# Nanobody mutants against urease subunit gamma

Target, urease subunit gamma from Corynebacterium glutamicum: MHITPREQEKLMIVVAADLARRRKDRGLKLNHPEAVALITYELIEGARDGRTVADLMSWGSTILTRDDVLEGIPEMIPDIQVEATFDDGTKLVTVHNPIR

Starting nanobody, numbered sequentially: EVQLVESGGGLVQPGGSLRLSCAASGRTDGIDVMAWYRQAPGKGRELVAGINSDDDTIYADSVKGRFTISRDNAKNTLYLQMNSLRPEDTAVYYCVALELDPSPPTVSISNFKIYWGQGTLVTVSS

Predicted structure:
Amino acid sequence: MHITPREQEKLMIVVAADLARRRKDRGLKLNHPEAVALITYELIEGARDGRTVADLMSWGSTILTRDDVLEGIPEMIPDIQVEATFDDGTKLVTVHNPIR
Amino acid sequence: EVQLVESGGGLVQPGGSLRLSCAASGRTDGIDVMAWYRQAPGKGRELVAGINSDDDTIYADSVKGRFTISRDNAKNTLYLQMNSLRPEDTAVYYCVALELDPSPPTVSISNFKIYWGQGTLVTVSS
């Protein structure tokens, strides 16, 4: 079986998010790619867990706070869009101002 | 673009050691995570180890304590030190890099770019 480029992207996002979560759990502030990877991962997993698009769009801004990230990071991420697989198909989840 | 070139693969006896290298070249400033994946014949690709720009690391359970991932940022080179090799470690080993393209104002999964090397074969056999 060949892994598609999009499936390969999801595999590496899992690695990136796991590394970011380990850093956050140690009380260390996340940099830009770490913050993006963690939020992206949580939205993808939320969809697989059966949460709705509306729920994820609201919840997605609660995953990280300004205290979880380095100064300036929230302003670097005005929106995050994730193509996620739900029980009834693939849908786009957009989270505005994900770090508040 | 980013190009990844692996080296260091070969034939080794069980219990032996190898050190894999992966040279990254091109526009490497957006790479945060690098990893080693491996693929045994007839199997899917599986994560071996990963490292991010903060030097946080993760290992597959099957290689913990035997393999060590490291990177030299000055040389843009990723390493995998493999000790106590076993026949089940036989696989093509791939260097992988994850880039987040910061250019768009909206970040999406398509802004993550994954680069794969061509692989280096490791054979652990008597």

All structures and outcomes here are computed, not measured in an experiment.

## Leu98Met

Binder Leu98, in CDR3, rests against the target's helical Met12. How is binding affected by Leu98Met?

Prediction: Hardly at all, and the starting design remains the incumbent.

Methionine keeps that contact and also reaches target Ile13 and Ala16. Either hydrophobic side chain seems to suit this patch, and the extra reach brings no clear benefit.

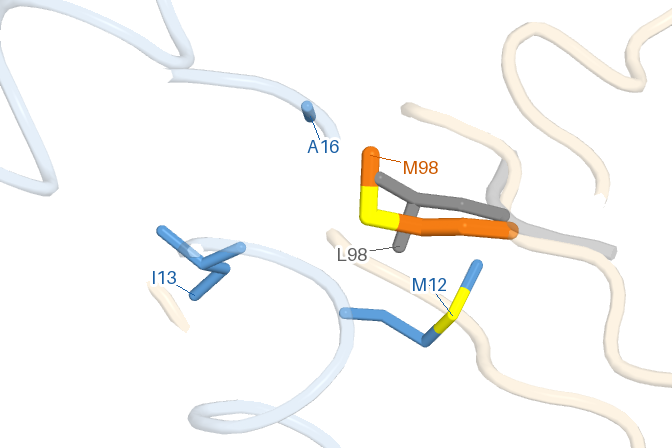
Leu98Met, with the old side chain in gray, the new one in orange and target Met12, Ile13 and Ala16 in blue. These views use one predicted model apiece and draw its polar contacts as dashes; the description keeps to bonds found in a majority of the models.

## Asp56Glu/Val107Gln

In the binder's CDR2, Asp56 forms salt bridges with target Arg23 and Arg26. In CDR3, Val107 touches target Val36 and pairs backbone to backbone with Asp79 and Gln81. What does Asp56Glu/Val107Gln do to binding strength?

Prediction: Binding strength decreases, so the incumbent stays.

Glutamate preserves the salt bridges, but Gln107 loses valine's contacts and only grazes target Glu83. Disrupted pairing with the target strand is the likelier cause, though neither mutation is tested alone.

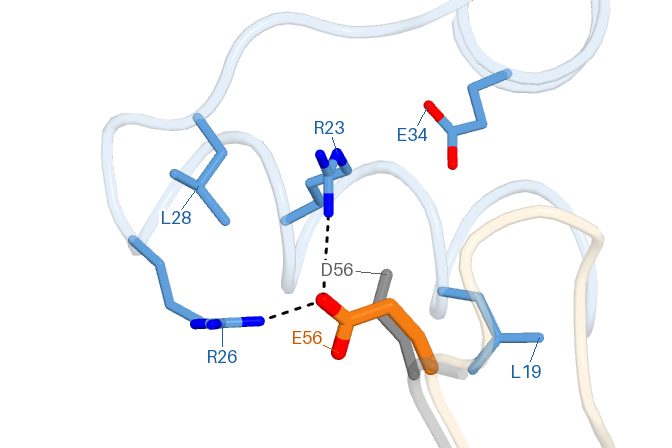
Asp56Glu beside target Leu19, Arg23, Arg26, Leu28 and Glu34.

## Pro105Ile

Binder Pro105, in CDR3, just brushes target Pro78 and Asp79. How does the Pro105Ile mutant fare compared with the incumbent?

Prediction: It probably fares worse and is set aside.

Isoleucine settles against target Pro78, but that contact may not make up for losing proline's restraint on the loop.

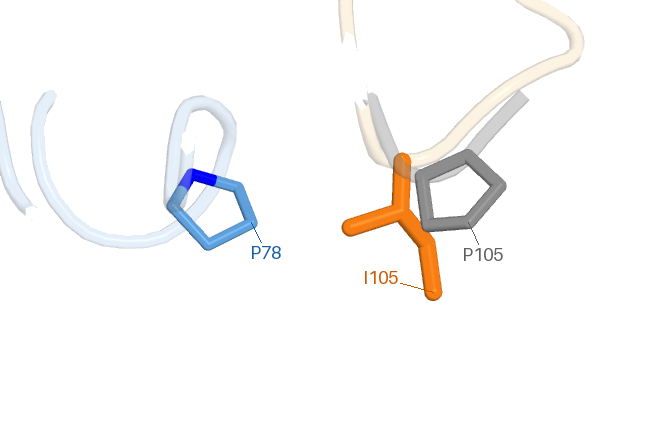
Pro105Ile beside target Pro78.

## Ala35Phe/Ile114Leu

Binder Ala35, in CDR1, touches target Met12, while Ile114, in CDR3, lies against target Gln8, Glu9 and Met12. Is it true or false that Ala35Phe/Ile114Leu costs some binding?

Prediction: True; much binding is lost, and the incumbent stays.

The mutant cannot be placed reliably on the target. A phenyl ring may crowd target Met12 where a methyl group fits, but the leucine could also contribute.

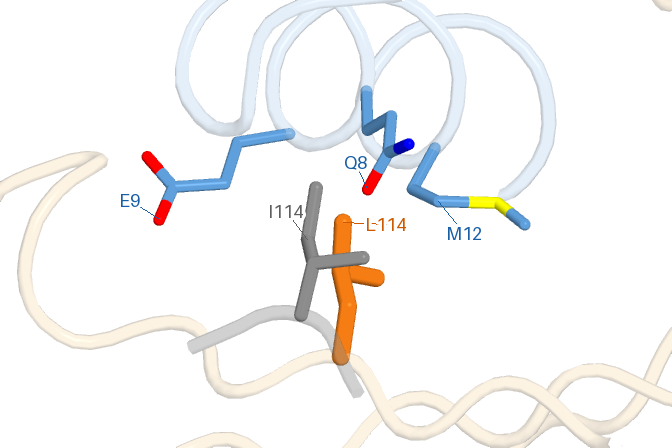
Ile114Leu with target Gln8, Glu9 and Met12.

## Asp54Gly

Binder Asp54, in CDR2, forms a salt bridge with target Arg23 while sitting near the like charge of Glu34. Is Asp54Gly affinity-enhancing, affinity-reducing or neutral?

Prediction: Affinity-reducing, so aspartate is kept.

Glycine makes no lasting contact, and binder Ser53 loses its hydrogen bond to target Asn31. The salt bridge appears to outweigh any repulsion from target Glu34, and glycine may also loosen the loop.

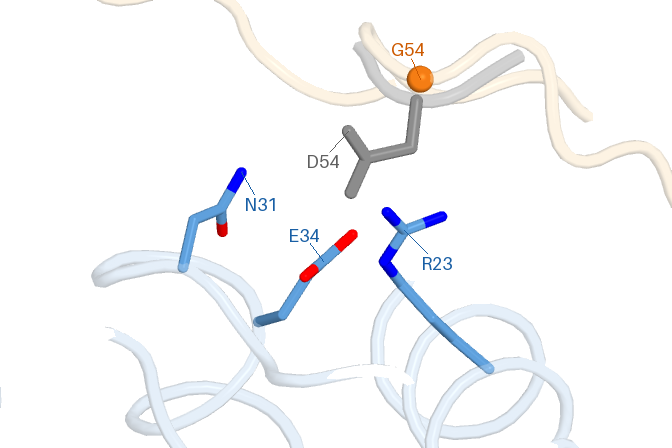
Asp54Gly with target Arg23, Asn31 and Glu34.

## Val33Ser/Gly50Met

Binder Val33, in CDR1, sits against target Met12 and Ala16, and Gly50, in CDR2, scarcely reaches target Leu19. How does Val33Ser/Gly50Met affect binding?

Prediction: Very negatively, and neither mutation is carried forward.

No dependable bound arrangement emerges. Serine may weaken a hydrophobic contact, and methionine may not fit where glycine lies near the helix, but their effects cannot be separated.

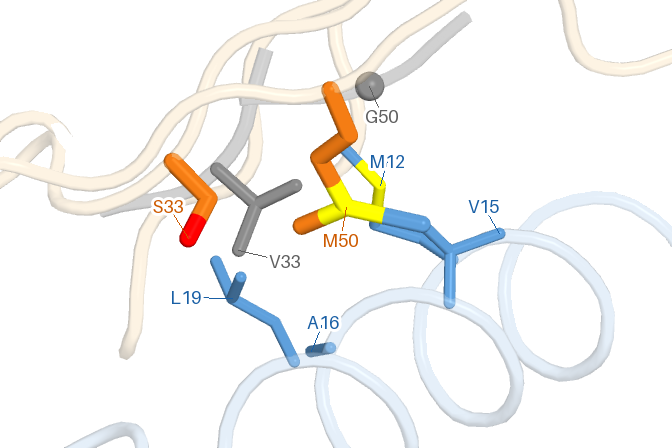
Val33Ser/Gly50Met with target Met12, Val15, Ala16 and Leu19.

## Ile114Val

Binder Ile114, in CDR3, meets the target helix at Gln8, Glu9 and Met12. What is the impact of Ile114Val on binding strength?

Prediction: Binding strength increases, and this mutant becomes the incumbent.

Valine touches the same residues, so the contacts do not explain the gain. Perhaps the smaller branched side chain fits with less strain.

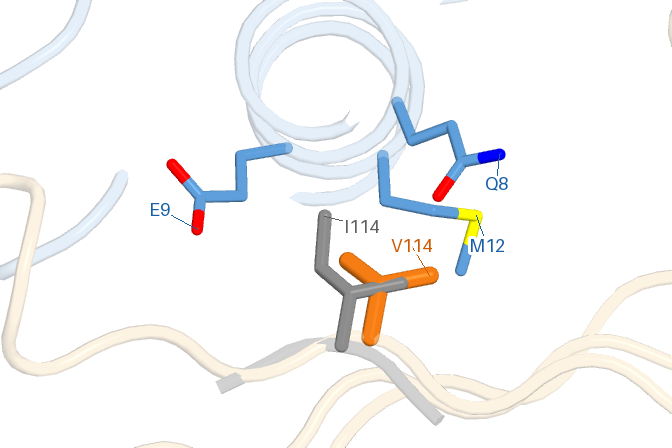
Ile114Val with target Gln8, Glu9 and Met12.

## Asn52Ile

Binder Asn52, in CDR2, leans on target Leu19 and hydrogen-bonds to Glu34. How does the Asn52Ile mutant compare with the incumbent?

Prediction: It fares far worse and is dropped.

The modelled complex is too uncertain to assign contacts. A branched, nonpolar side chain may be a poor match for this loop position beside a charged target residue.

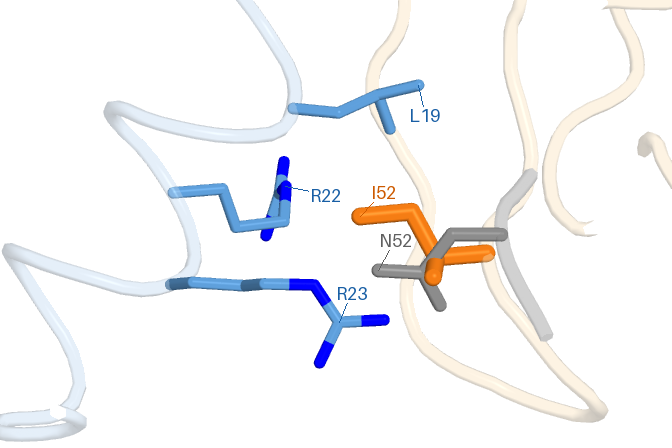
Asn52Ile near target Leu19, Arg22 and Arg23, with the old binder laid onto the new pose.

## Ser53Thr

Binder Ser53, in CDR2, hydrogen-bonds to Asn31 in a target loop. Is it true or false that Ser53Thr costs some binding?

Prediction: False; binding stays about the same, and the incumbent is unchanged.

Threonine only skims target Asn31, which suggests that this hydrogen bond is dispensable on its own.

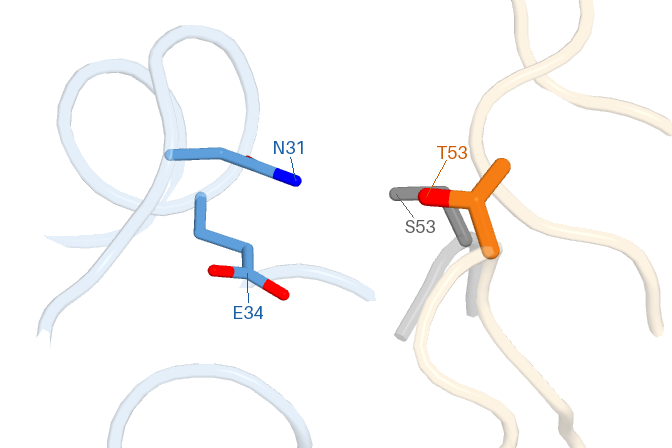
Ser53Thr beside target Asn31 and Glu34.

## Asp32Asn/Ile109Thr

In the incumbent, CDR1's Asp32 touches target Pro33, and CDR3's Ile109 touches target Ile13. Would you classify Asp32Asn/Ile109Thr as affinity-enhancing, affinity-reducing or neutral?

Prediction: Affinity-enhancing, and both mutations join Ile114Val in the incumbent.

Asn32 keeps the proline contact, while Thr109 makes a backbone hydrogen bond with target Gln81 and rests against Val82. Threonine favors extended backbones and may ease strand pairing, though removing the charge at binder position 32 could matter too. Neither mutation can be credited alone.

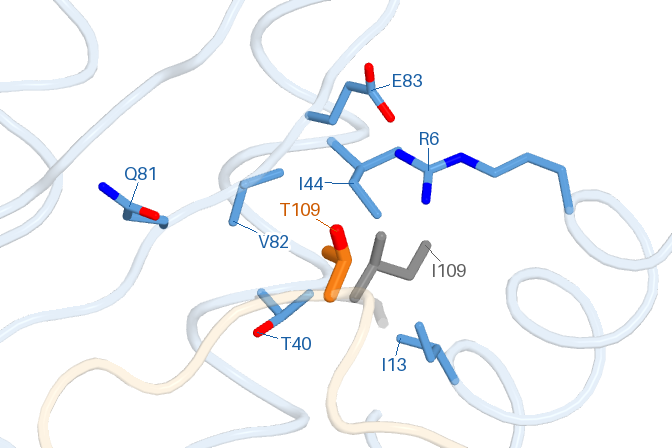
Ile109Thr among target Arg6, Ile13, Thr40, Ile44, Gln81, Val82 and Glu83.

## Pro105Tyr

Binder Pro105, in CDR3, makes only glancing contact with target Pro78 and Asp79. How is binding affected by Pro105Tyr?

Prediction: Negatively, so proline stays.

Despite its size, tyrosine touches those residues just as lightly. Together with the isoleucine mutant, this suggests that proline's value lies in shaping the loop.

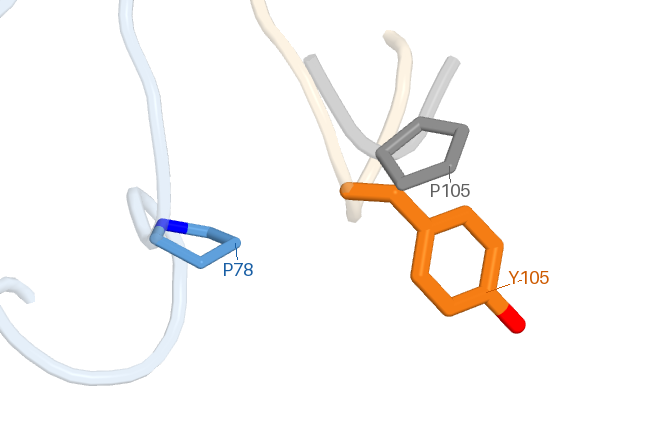
Pro105Tyr beside target Pro78.

## Asp54Ile

Binder Asp54, in CDR2, both lies against target Arg23 and pairs with its charge. What does Asp54Ile do to binding strength?

Prediction: Binding strength decreases, and the incumbent stands.

Isoleucine still touches the arginine but cannot form a salt bridge. Binder Asn52 and Ser53 also lose their hydrogen bonds to the target. As with glycine, the loss suggests that the carboxylate helps hold this part of CDR2 in place.

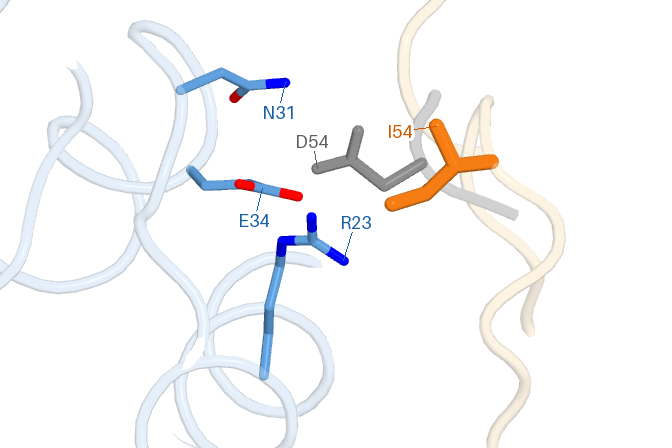
Asp54Ile with target Arg23, Asn31 and Glu34.

## Asn52Asp

The binder's Asn52, in CDR2, contacts target Leu19 and donates a hydrogen bond to Glu34. How does the Asn52Asp mutant fare next to the incumbent?

Prediction: It fares about equally, and asparagine is kept.

Aspartate retains the leucine contact but gives up the hydrogen bond and brings a like charge near target Glu34. Size, shape and polarity therefore seem to explain the contrast with isoleucine better than that bond does.

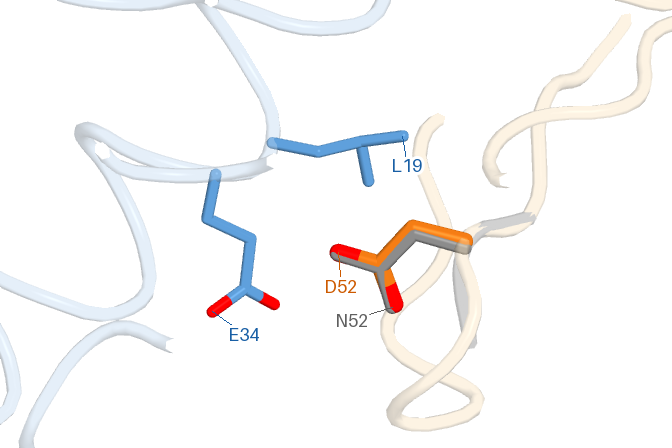
Asn52Asp beside target Leu19 and Glu34.

## Ile58Lys

Binder Ile58, in CDR2, lies against the target's helical Leu19 and Arg22. Does Ile58Lys enhance affinity, reduce it or leave it unchanged?

Prediction: It is slightly affinity-enhancing and joins the incumbent.

Lysine keeps contact with target Leu19 and adds a salt bridge to Asp18, a benefit perhaps tempered by the like charge of Arg22. CDR3 contacts shift as well, with binder Ser108 hydrogen-bonding to target Thr40 and Gln81 while binder Val107 leaves target Val36 and Asp79. The salt bridge may therefore be only part of the explanation.

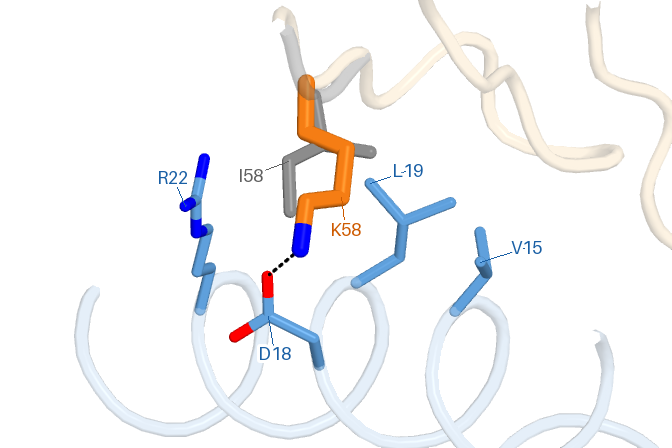
Ile58Lys with target Val15, Asp18, Leu19 and Arg22.

## Pro102Asn

Binder Pro102, in CDR3, has no consistent contact with the target. Is it true or false that Pro102Asn costs some binding?

Prediction: Probably true, so the mutation is left out.

Asparagine merely brushes target His32, and binder Ser108 loses its hydrogen bond to target Thr40. This proline may support the interface indirectly by stiffening the loop.

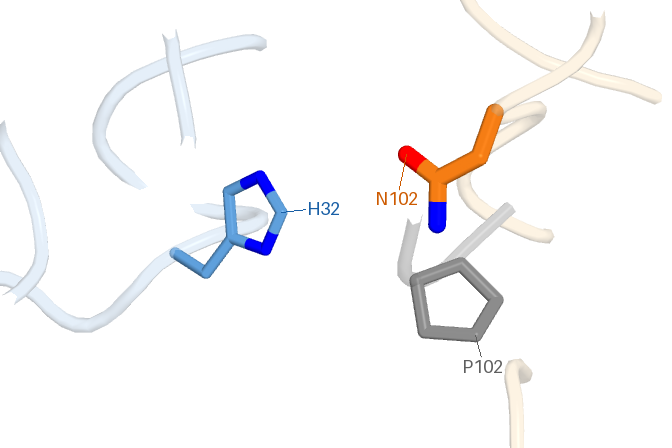
Pro102Asn near target His32, with the old binder laid onto the new pose.

## The best design and what the target wants

The best design in the series carries Asp32Asn/Ile58Lys/Ile109Thr/Ile114Val. It is predicted to bind far better than the starting nanobody, with a confidently modelled interface.

Final sequence: EVQLVESGGGLVQPGGSLRLSCAASGRTDGINVMAWYRQAPGKGRELVAGINSDDDTKYADSVKGRFTISRDNAKNTLYLQMNSLRPEDTAVYYCVALELDPSPPTVSTSNFKVYWGQGTLVTVSS

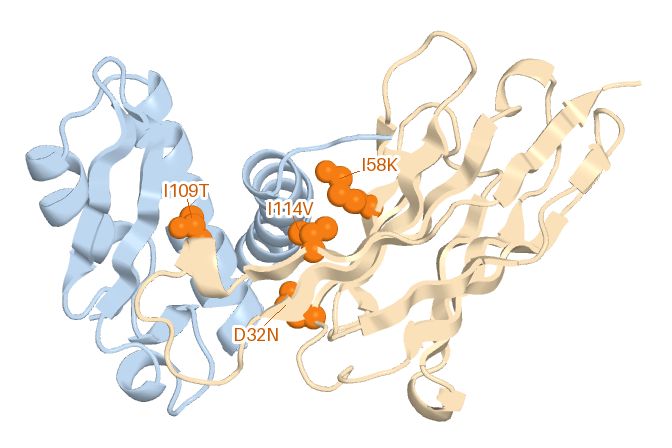
The whole final complex, with the target in pale blue, the binder in pale orange and side chains that differ from the start as orange spheres.

The predictions favor a compact hydrophobic surface around target Met12, supplied by binder Val33, Ala35, Tyr37, Val96, Leu98 and Val114. Valine is preferred to isoleucine at 114, and methionine is tolerated at 98. Binder Leu100 and Phe112 extend this surface over target Val36.

In CDR2, they favor acidic side chains at 54 and 56 facing target Arg23 and Arg26, small polar residues at 52 and 53 and, slightly, lysine at 58 opposite target Asp18. In CDR3, they favor pairing binder residues 107 to 109 with the target strand around Gln81, with Thr109 supported only in combination with CDR1's Asn32.

The predictions argue against removing the binder's charge at 54, placing isoleucine at 52, or replacing Pro105 and probably Pro102. Bulk at 35 or 50, serine at 33 and glutamine at 107 also look risky, although that evidence comes only from paired mutations.